How does a binder grip a surface that is oily in one place, charged in another, and crossed by a strand whose backbone offers hydrogen bonds? That is the problem this site poses for a nanobody. The target is a response regulator receiver sensor signal transduction histidine kinase from Fischerella, possibly just one domain of it. Every structure and outcome here is a model's prediction, plausible but never checked by experiment.

Target sequence: MSQESVSATKGNILIVDDQLDNLRVLSTILMDEGYQVCKALNGQMGLIACQTLAPDLILLDINMPDINGYEVCQRLKANWQTCSIPIIFLSVLDDVSDKVKGIKMDGADYITKPFQLEEVVVRVQNQYK

Starting nanobody: QVQLVESGGGLVQAGGSLRLSCAVSGRTVSDVDIGWFRQAPGKEREFVATIFGFSGTPLYADSVKGRFTISRDTAKNMVFLQMNSLKIEDTALYYCAVNTRRGWGSAGIAEDYDYWGQGTQVTVSS

In silico complex, binder last:
Amino acid sequence: MSQESVSATKGNILIVDDQLDNLRVLSTILMDEGYQVCKALNGQMGLIACQTLAPDLILLDINMPDINGYEVCQRLKANWQTCSIPIIFLSVLDDVSDKVKGIKMDGADYITKPFQLEEVVVRVQNQYK
Amino acid sequence: QVQLVESGGGLVQAGGSLRLSCAVSGRTVSDVDIGWFRQAPGKEREFVATIFGFSGTPLYADSVKGRFTISRDTAKNMVFLQMNSLKIEDTALYYCAVNTRRGWGSAGIAEDYDYWGQGTQVTVSS
Repeated sequence: MSQESVSATKGNILIVDDQLDNLRVLSTILMDEGYQVCKALNGQMGLIACQTLAPDLILLDINMPDINGYEVCQRLKANWQTCSIPIIFLSVLDDVSDKVKGIKMDGADYITKPFQLEEVVVRVQNQYK
Repeated sequence: QVQLVESGGGLVQAGGSLRLSCAVSGRTVSDVDIGWFRQAPGKEREFVATIFGFSGTPLYADSVKGRFTISRDTAKNMVFLQMNSLKIEDTALYYCAVNTRRGWGSAGIAEDYDYWGQGTQVTVSS
């Protein structure tokens, strides 16, 4: 809990990750900073939630068993309803090479696992600047 | 205390329709997220649909999208699940659940729902 008062919301963030612990950690960090957060446990639900809720920002795990994060990103970019929503990828250390079809050229950003509070906050804030 | 009472389950032939109801007490349906989950014998509990509290926006599992409609009646403090074009694989015990926690919501994560009804059985026959 912050010592300072925060506004009702700084933005609407969708987090997509197949690990419940990751969703809990990230949602706690971001809600404490004043964001509203929706969580999705797999790529398919992430696609559905994004199209339905129209978040301001998506934090997107790369290694998910149903649909990997790069493929989720490609589907979002191909859909006129979601193509403008910025995406930050969630990745393990040193596994951020662009292995899928130039997704990095869309201005995508990365947050490294395990999550560091200051990295998460700064990277997310930069998307709203 | 939040209480949830489901009704409307039963036996129906494939291709038929049922409407499930969830009567909510202890909280206003527009202040919480309310969802439907289902569990078939020998399977894990599966997300079906949710309606987010302050926005009234519905969210559906892919397996039911286009066939099921979630809605709410704030005056009666009830949530409904209209199930059309029912399939044998829709056979399950259907639970109404409430997420009272703060935040924007949860896309079908059962652990985020803190109050659950007793369930109502839906059986689809060939």

Numbering runs sequentially along each chain, not by an antibody scheme. Target residues are called such, and all others are the binder's. At the start, CDR3 pairs its backbone with target V37 and K39, while CDR2 and the framework cover the target helix from Q44 to L53. Each step modifies the working design, the best so far.

Q: What happens with F52Y and T57I in CDR2, plus G103L and E111R in CDR3?

A: The variant scores far below the start, which remains the working design. Originally F52 rests against target L53, E111 forms a salt bridge with target R24, and the other two make only slight contact. The variant cannot be placed reliably. Arginine facing arginine is a plausible cause, but no substitution is isolated.

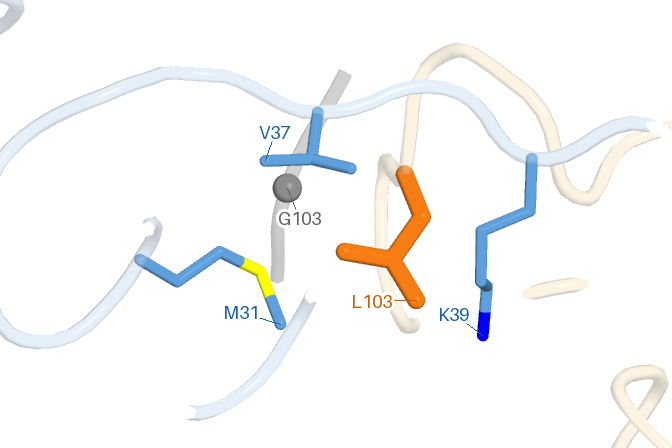
G103L laid onto the earlier pose, with the old residue gray, the new one orange, and target M31, V37 and K39 blue. Here and below, any dashes link polar atoms that lie close in one sampled model; the description keeps to bonds found in a majority of the models.

Q: How do S106T and D112G in CDR3 fare?

A: They are predicted to weaken binding greatly and are dropped. S106 only brushes the target strand, whereas D112 pairs with target K39. No dependable structure emerges, but glycine cannot supply that salt bridge, which may explain the loss.

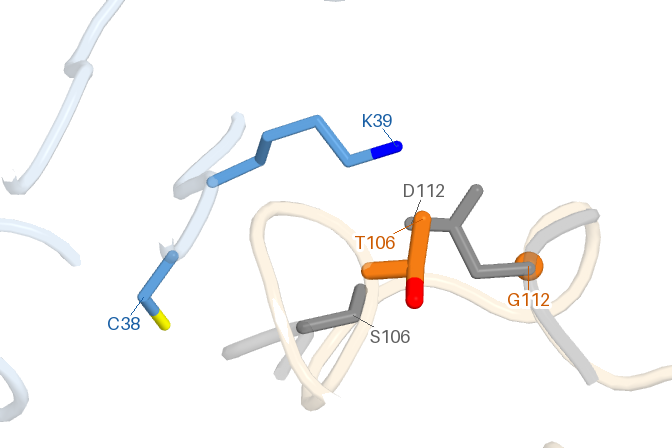
S106T and D112G laid onto the earlier pose, beside target C38 and K39.

Q: What about W104G with A107M, both in CDR3?

A: The modelled interaction gets stronger, and both are kept. W104 had spread over target N12, I13, Q36 to C38, L53 and P55, while glycine hardly reaches the surface. M107 extends beyond alanine's contact with target A40 to the helix, and G103 and G105 gain backbone hydrogen bonds to target K39. Either the added packing or a closer-fitting loop could be responsible.

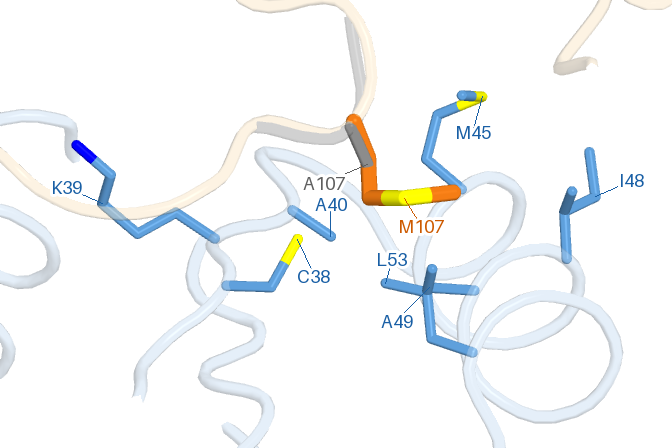
A107M among target C38, K39, A40, M45, I48, A49 and L53.

Q: What follows from P58K in CDR2 with G103L, G104I and E111M?

A: A large drop in affinity is expected, so none is kept. In the working design, P58 skims target T52, E111 touches target L20, and both glycines lie by the strand. The new placement is uncertain, though two branched side chains might crowd the loop.

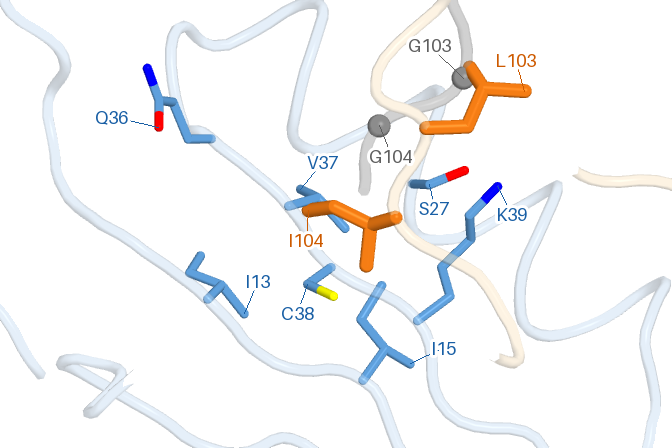
G104I and G103L laid onto the earlier pose, near target I13, I15, S27 and Q36 to K39.

Q: And D31H in CDR1, with T57S, S106N and I109V?

A: This set is predicted to destabilize the complex severely and is discarded. Only I109 had substantial contacts, with target K39, A40 and L41. Valine may fill that space poorly, but without a trustworthy structure the cause stays open.

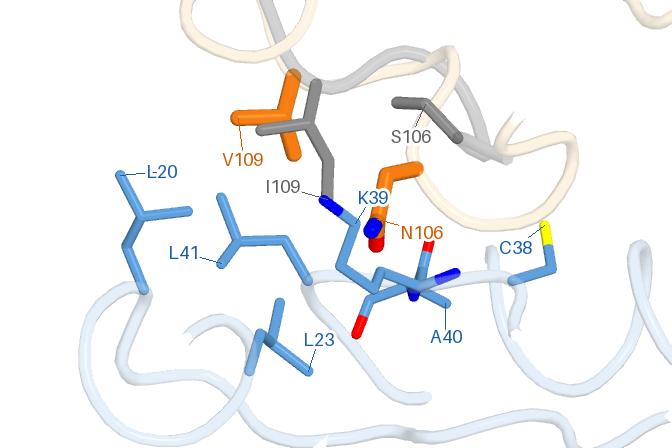
I109V and S106N laid onto the earlier pose, near target L20, L23 and C38 to L41.

Q: What does G104Y do alone?

A: It scores far below the working design, so glycine stays. Tyrosine recovers much of tryptophan's old footprint, including target N12, Q36 and L53. However, G103 loses its hydrogen bond to target K39, and M107 leaves target L53. A large ring here apparently gains contacts at its neighbours' expense.

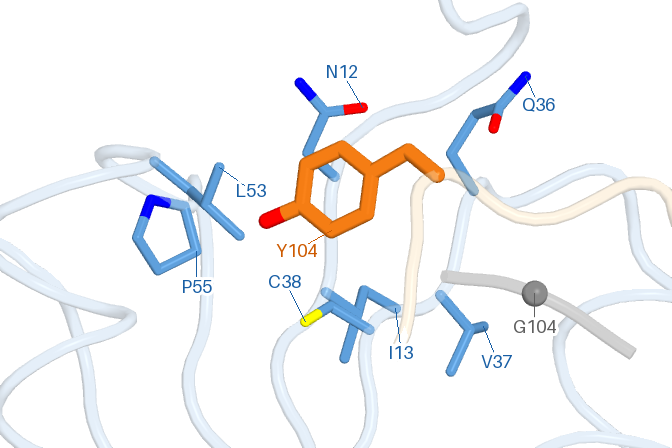
G104Y, with the old binder laid onto the new pose, near target N12, Q36, V37, C38 and L53.

Q: What does G105L do, one position along?

A: It is predicted to strengthen binding and joins the working design. The backbone still bonds to target V37 and K39, and the new side chain lies against target C38. That nonpolar contact seems to outweigh F52 easing off target L53 and R101 approaching the like-charged target R24.

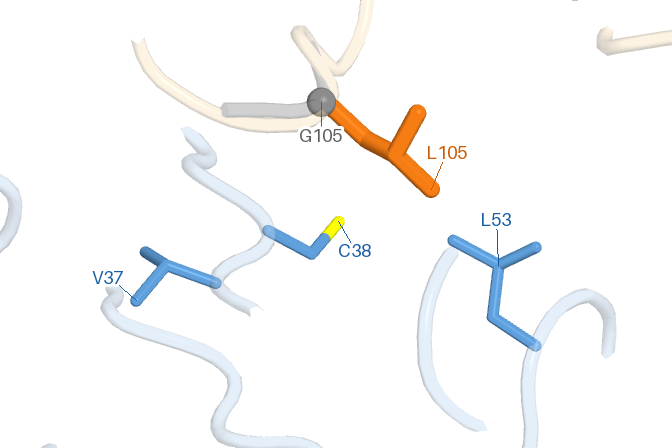
G105L beside target V37, C38 and L53.

Q: How does L59K in CDR2 turn out?

A: The modelled interaction gets much weaker, and leucine stays. L59 sits against target M45, while the lysine variant finds no convincing placement. Burying a charge on this largely nonpolar helix face is probably costly.

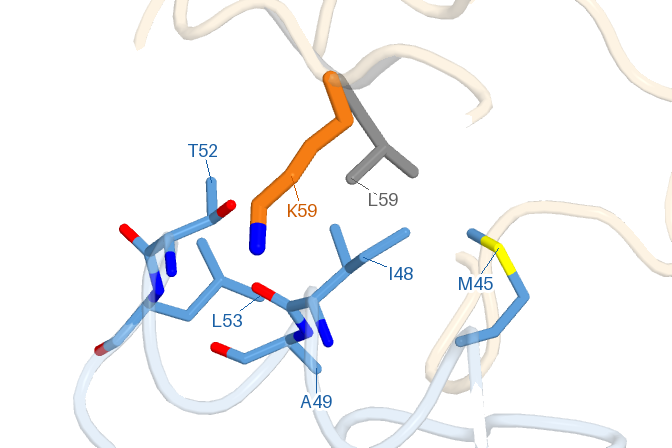
L59K laid onto the earlier pose, facing target M45, I48, A49, T52 and L53.

Q: What comes of F52R with P58K?

A: The pair is expected to reduce affinity sharply and is set aside. The old residues graze target L53 and T52, respectively, and neither replacement holds a steady contact. L105 reaches target L53 and R101 moves off target R24, so the contacts do not explain so large a loss.

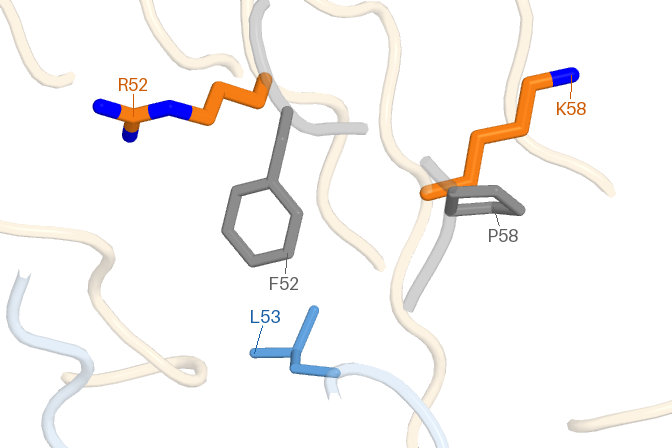
P58K and F52R with target L53.

Q: What about I34T in CDR1 with M107A?

A: Together they are predicted to stabilize the complex, and both carry forward. Neither residue at 34 makes steady contact. A107 gives up the helix but keeps its backbone bond to target K39, while F52 regains target L53 and L59 gains target I48. A smaller residue may let CDR2 settle closer, though I34T could act indirectly.

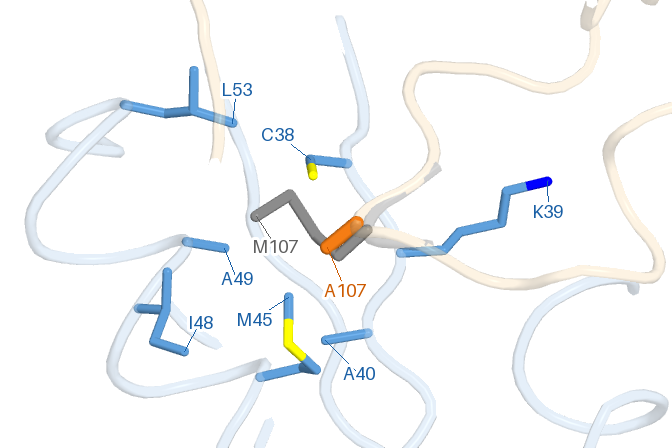
M107A among target C38 to A40, M45, I48, A49 and L53.

Q: How do T57A, L105G, A107T and I109L perform?

A: They score far below the working design, which stands. T57 had been marginal, but the other three line the target from V37 to L41. With no reliable structure, lost packing at 105 and altered branching at 107 or 109 are all suspects.

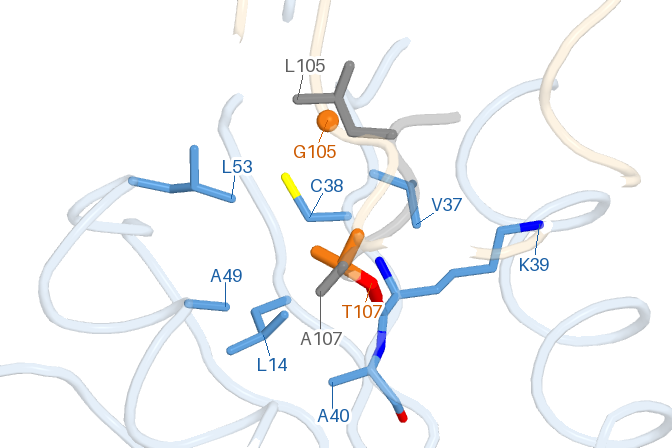
A107T and L105G near target L14, V37 to A40, A49 and L53.

Q: What does F52R do by itself?

A: It is predicted to weaken binding greatly, so phenylalanine remains. The ring had covered target L53, and the arginine variant has no well-defined placement. A charged group is likely a poor partner for that leucine.

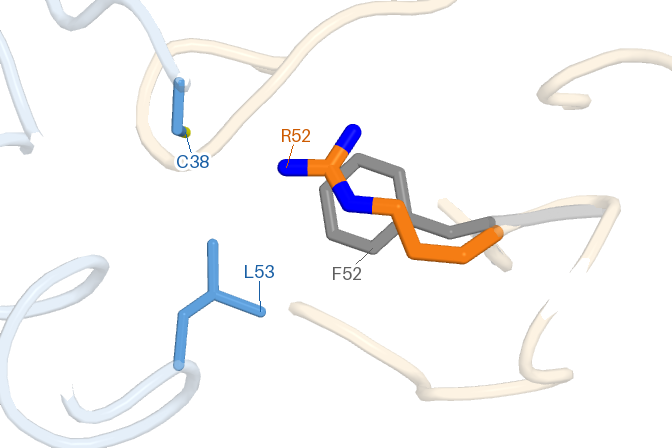
F52R laid onto the earlier pose, beside target C38 and L53.

Q: What results from G104S with L105Q?

A: Predicted binding is about the same, and neither is adopted. Serine meets target M31 more fully than glycine. Q105 keeps leucine's strand contacts and adds a hydrogen bond to target Q36, while G103 switches its bond from target K39 to V37. The new polar contact may merely repay the cost of shedding water.

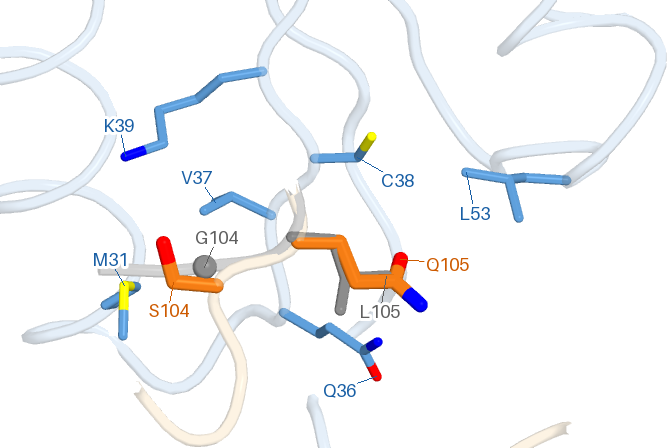
L105Q and G104S near target M31, Q36 to K39 and L53.

Q: Where does S55E in CDR2 lead when paired with G103V?

A: The modelled interaction gets weaker, so the working design is unchanged. S55 lightly touches target E4, whereas E55 has no lasting contact. V103 preserves glycine's backbone hydrogen bond to target K39 but adds no packing. Repulsion between the two glutamates or strain from a branched residue in the loop could be responsible, though the two substitutions cannot be separated here.

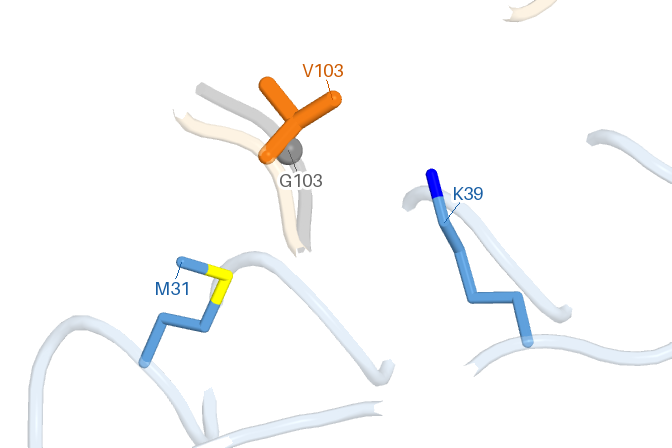
G103V beside target M31 and K39.

Q: And G103S with L105G?

A: The variant scores about level with the working design, which is retained. Position 105 keeps its backbone bonds but loses target C38, which F52 picks up. S103 adds a backbone bond to target S27 and a side-chain bond to target K39. Gains and losses plausibly cancel.

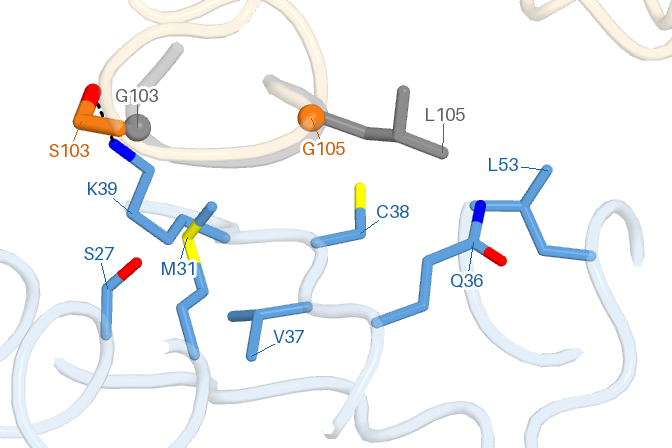
L105G and G103S near target S27, M31, Q36 to K39 and L53.

Q: What is the effect of F54G in CDR2?

A: Expected affinity hardly moves, and F54 stays. Its ring only grazes target E4 and glycine makes no lasting contact, so there seems little to lose.

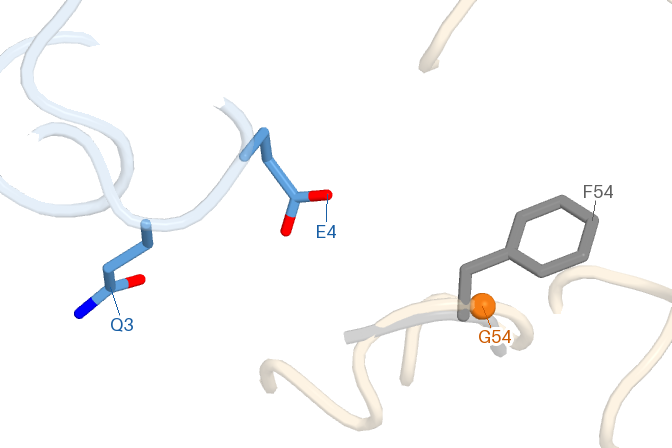
F54G near target Q3 and E4.

Q: What happens with G104I and I109M?

A: The complex is predicted to be strongly destabilized, and both are dropped. I104 presses on target M31, M109 trades target A40 for L23, and the binder shifts. E111 gains a salt bridge to target R24, among other new contacts, but D62 loses target Q44 and I48, and G103 loses target K39. The shift appears to cost more than it returns.

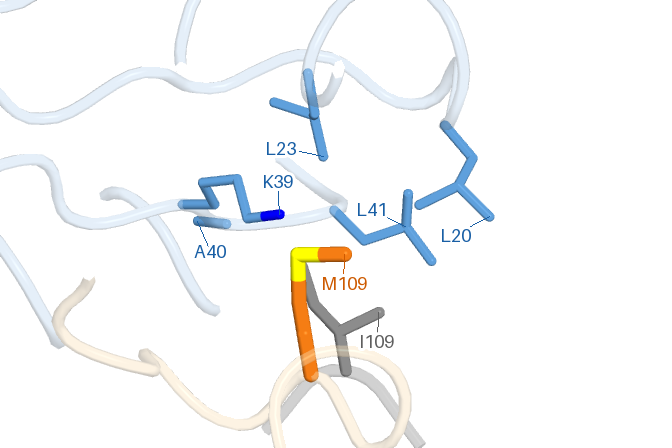
I109M among target L20, L23, K39, A40 and L41.

Q: How do P58G, L59M, G103D and E111L fare?

A: They are expected to enhance affinity, and all are kept. Position 58 still just skims target T52, while M59 exchanges target M45 for A49 and L53. D103 keeps its backbone bond, adds one to target S27, and forms salt bridges with target R24 and K39. L111 retains target L20 and bonds through its backbone to target R24. Elsewhere, D112 gains target R24 and I109 gains target L20, though R101 nears the like-charged target K39. Both charge pairing and packing may contribute.

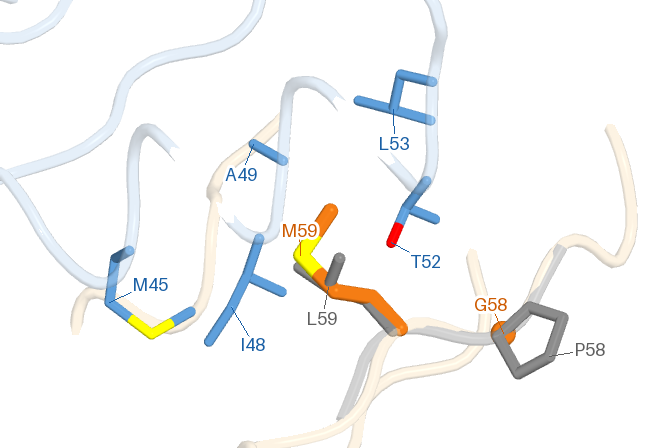
L59M and P58G facing target M45, I48, A49, T52 and L53.

The best design overall carries I34T, P58G, L59M, G103D, W104G, G105L and E111L. It scores far above the start, and its interface is modelled with confidence.

Final sequence: QVQLVESGGGLVQAGGSLRLSCAVSGRTVSDVDTGWFRQAPGKEREFVATIFGFSGTGMYADSVKGRFTISRDTAKNMVFLQMNSLKIEDTALYYCAVNTRRDGLSAGIALDYDYWGQGTQVTVSS

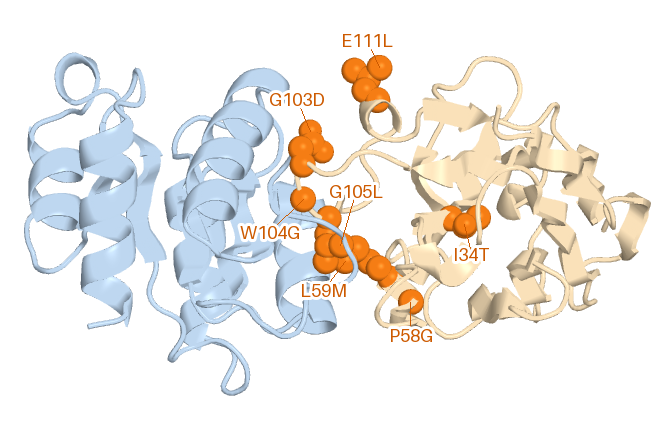
The whole final complex, with the target pale blue, the binder pale orange, and side chains that differ from the start as orange spheres.

The predictions favor a CDR3 whose backbone at 105 and 107 pairs with target V37 and K39. They prefer a small residue at 104, a side chain such as leucine at 105 to cover target C38, and isoleucine at 109 against target L20 and L41. Alanine suffices at 107. Aspartates at 103 and 112 suit target R24 and K39. The target helix calls for nonpolar partners at 47, 52 and 59, with D62 bonding to target Q44. The predictions argue against positive charge at 52 or 59 and bulk at 104. Less directly, since these come only in combinations, they also discourage arginine at 111, branched nonpolar residues at 103 and removing the acid at 112.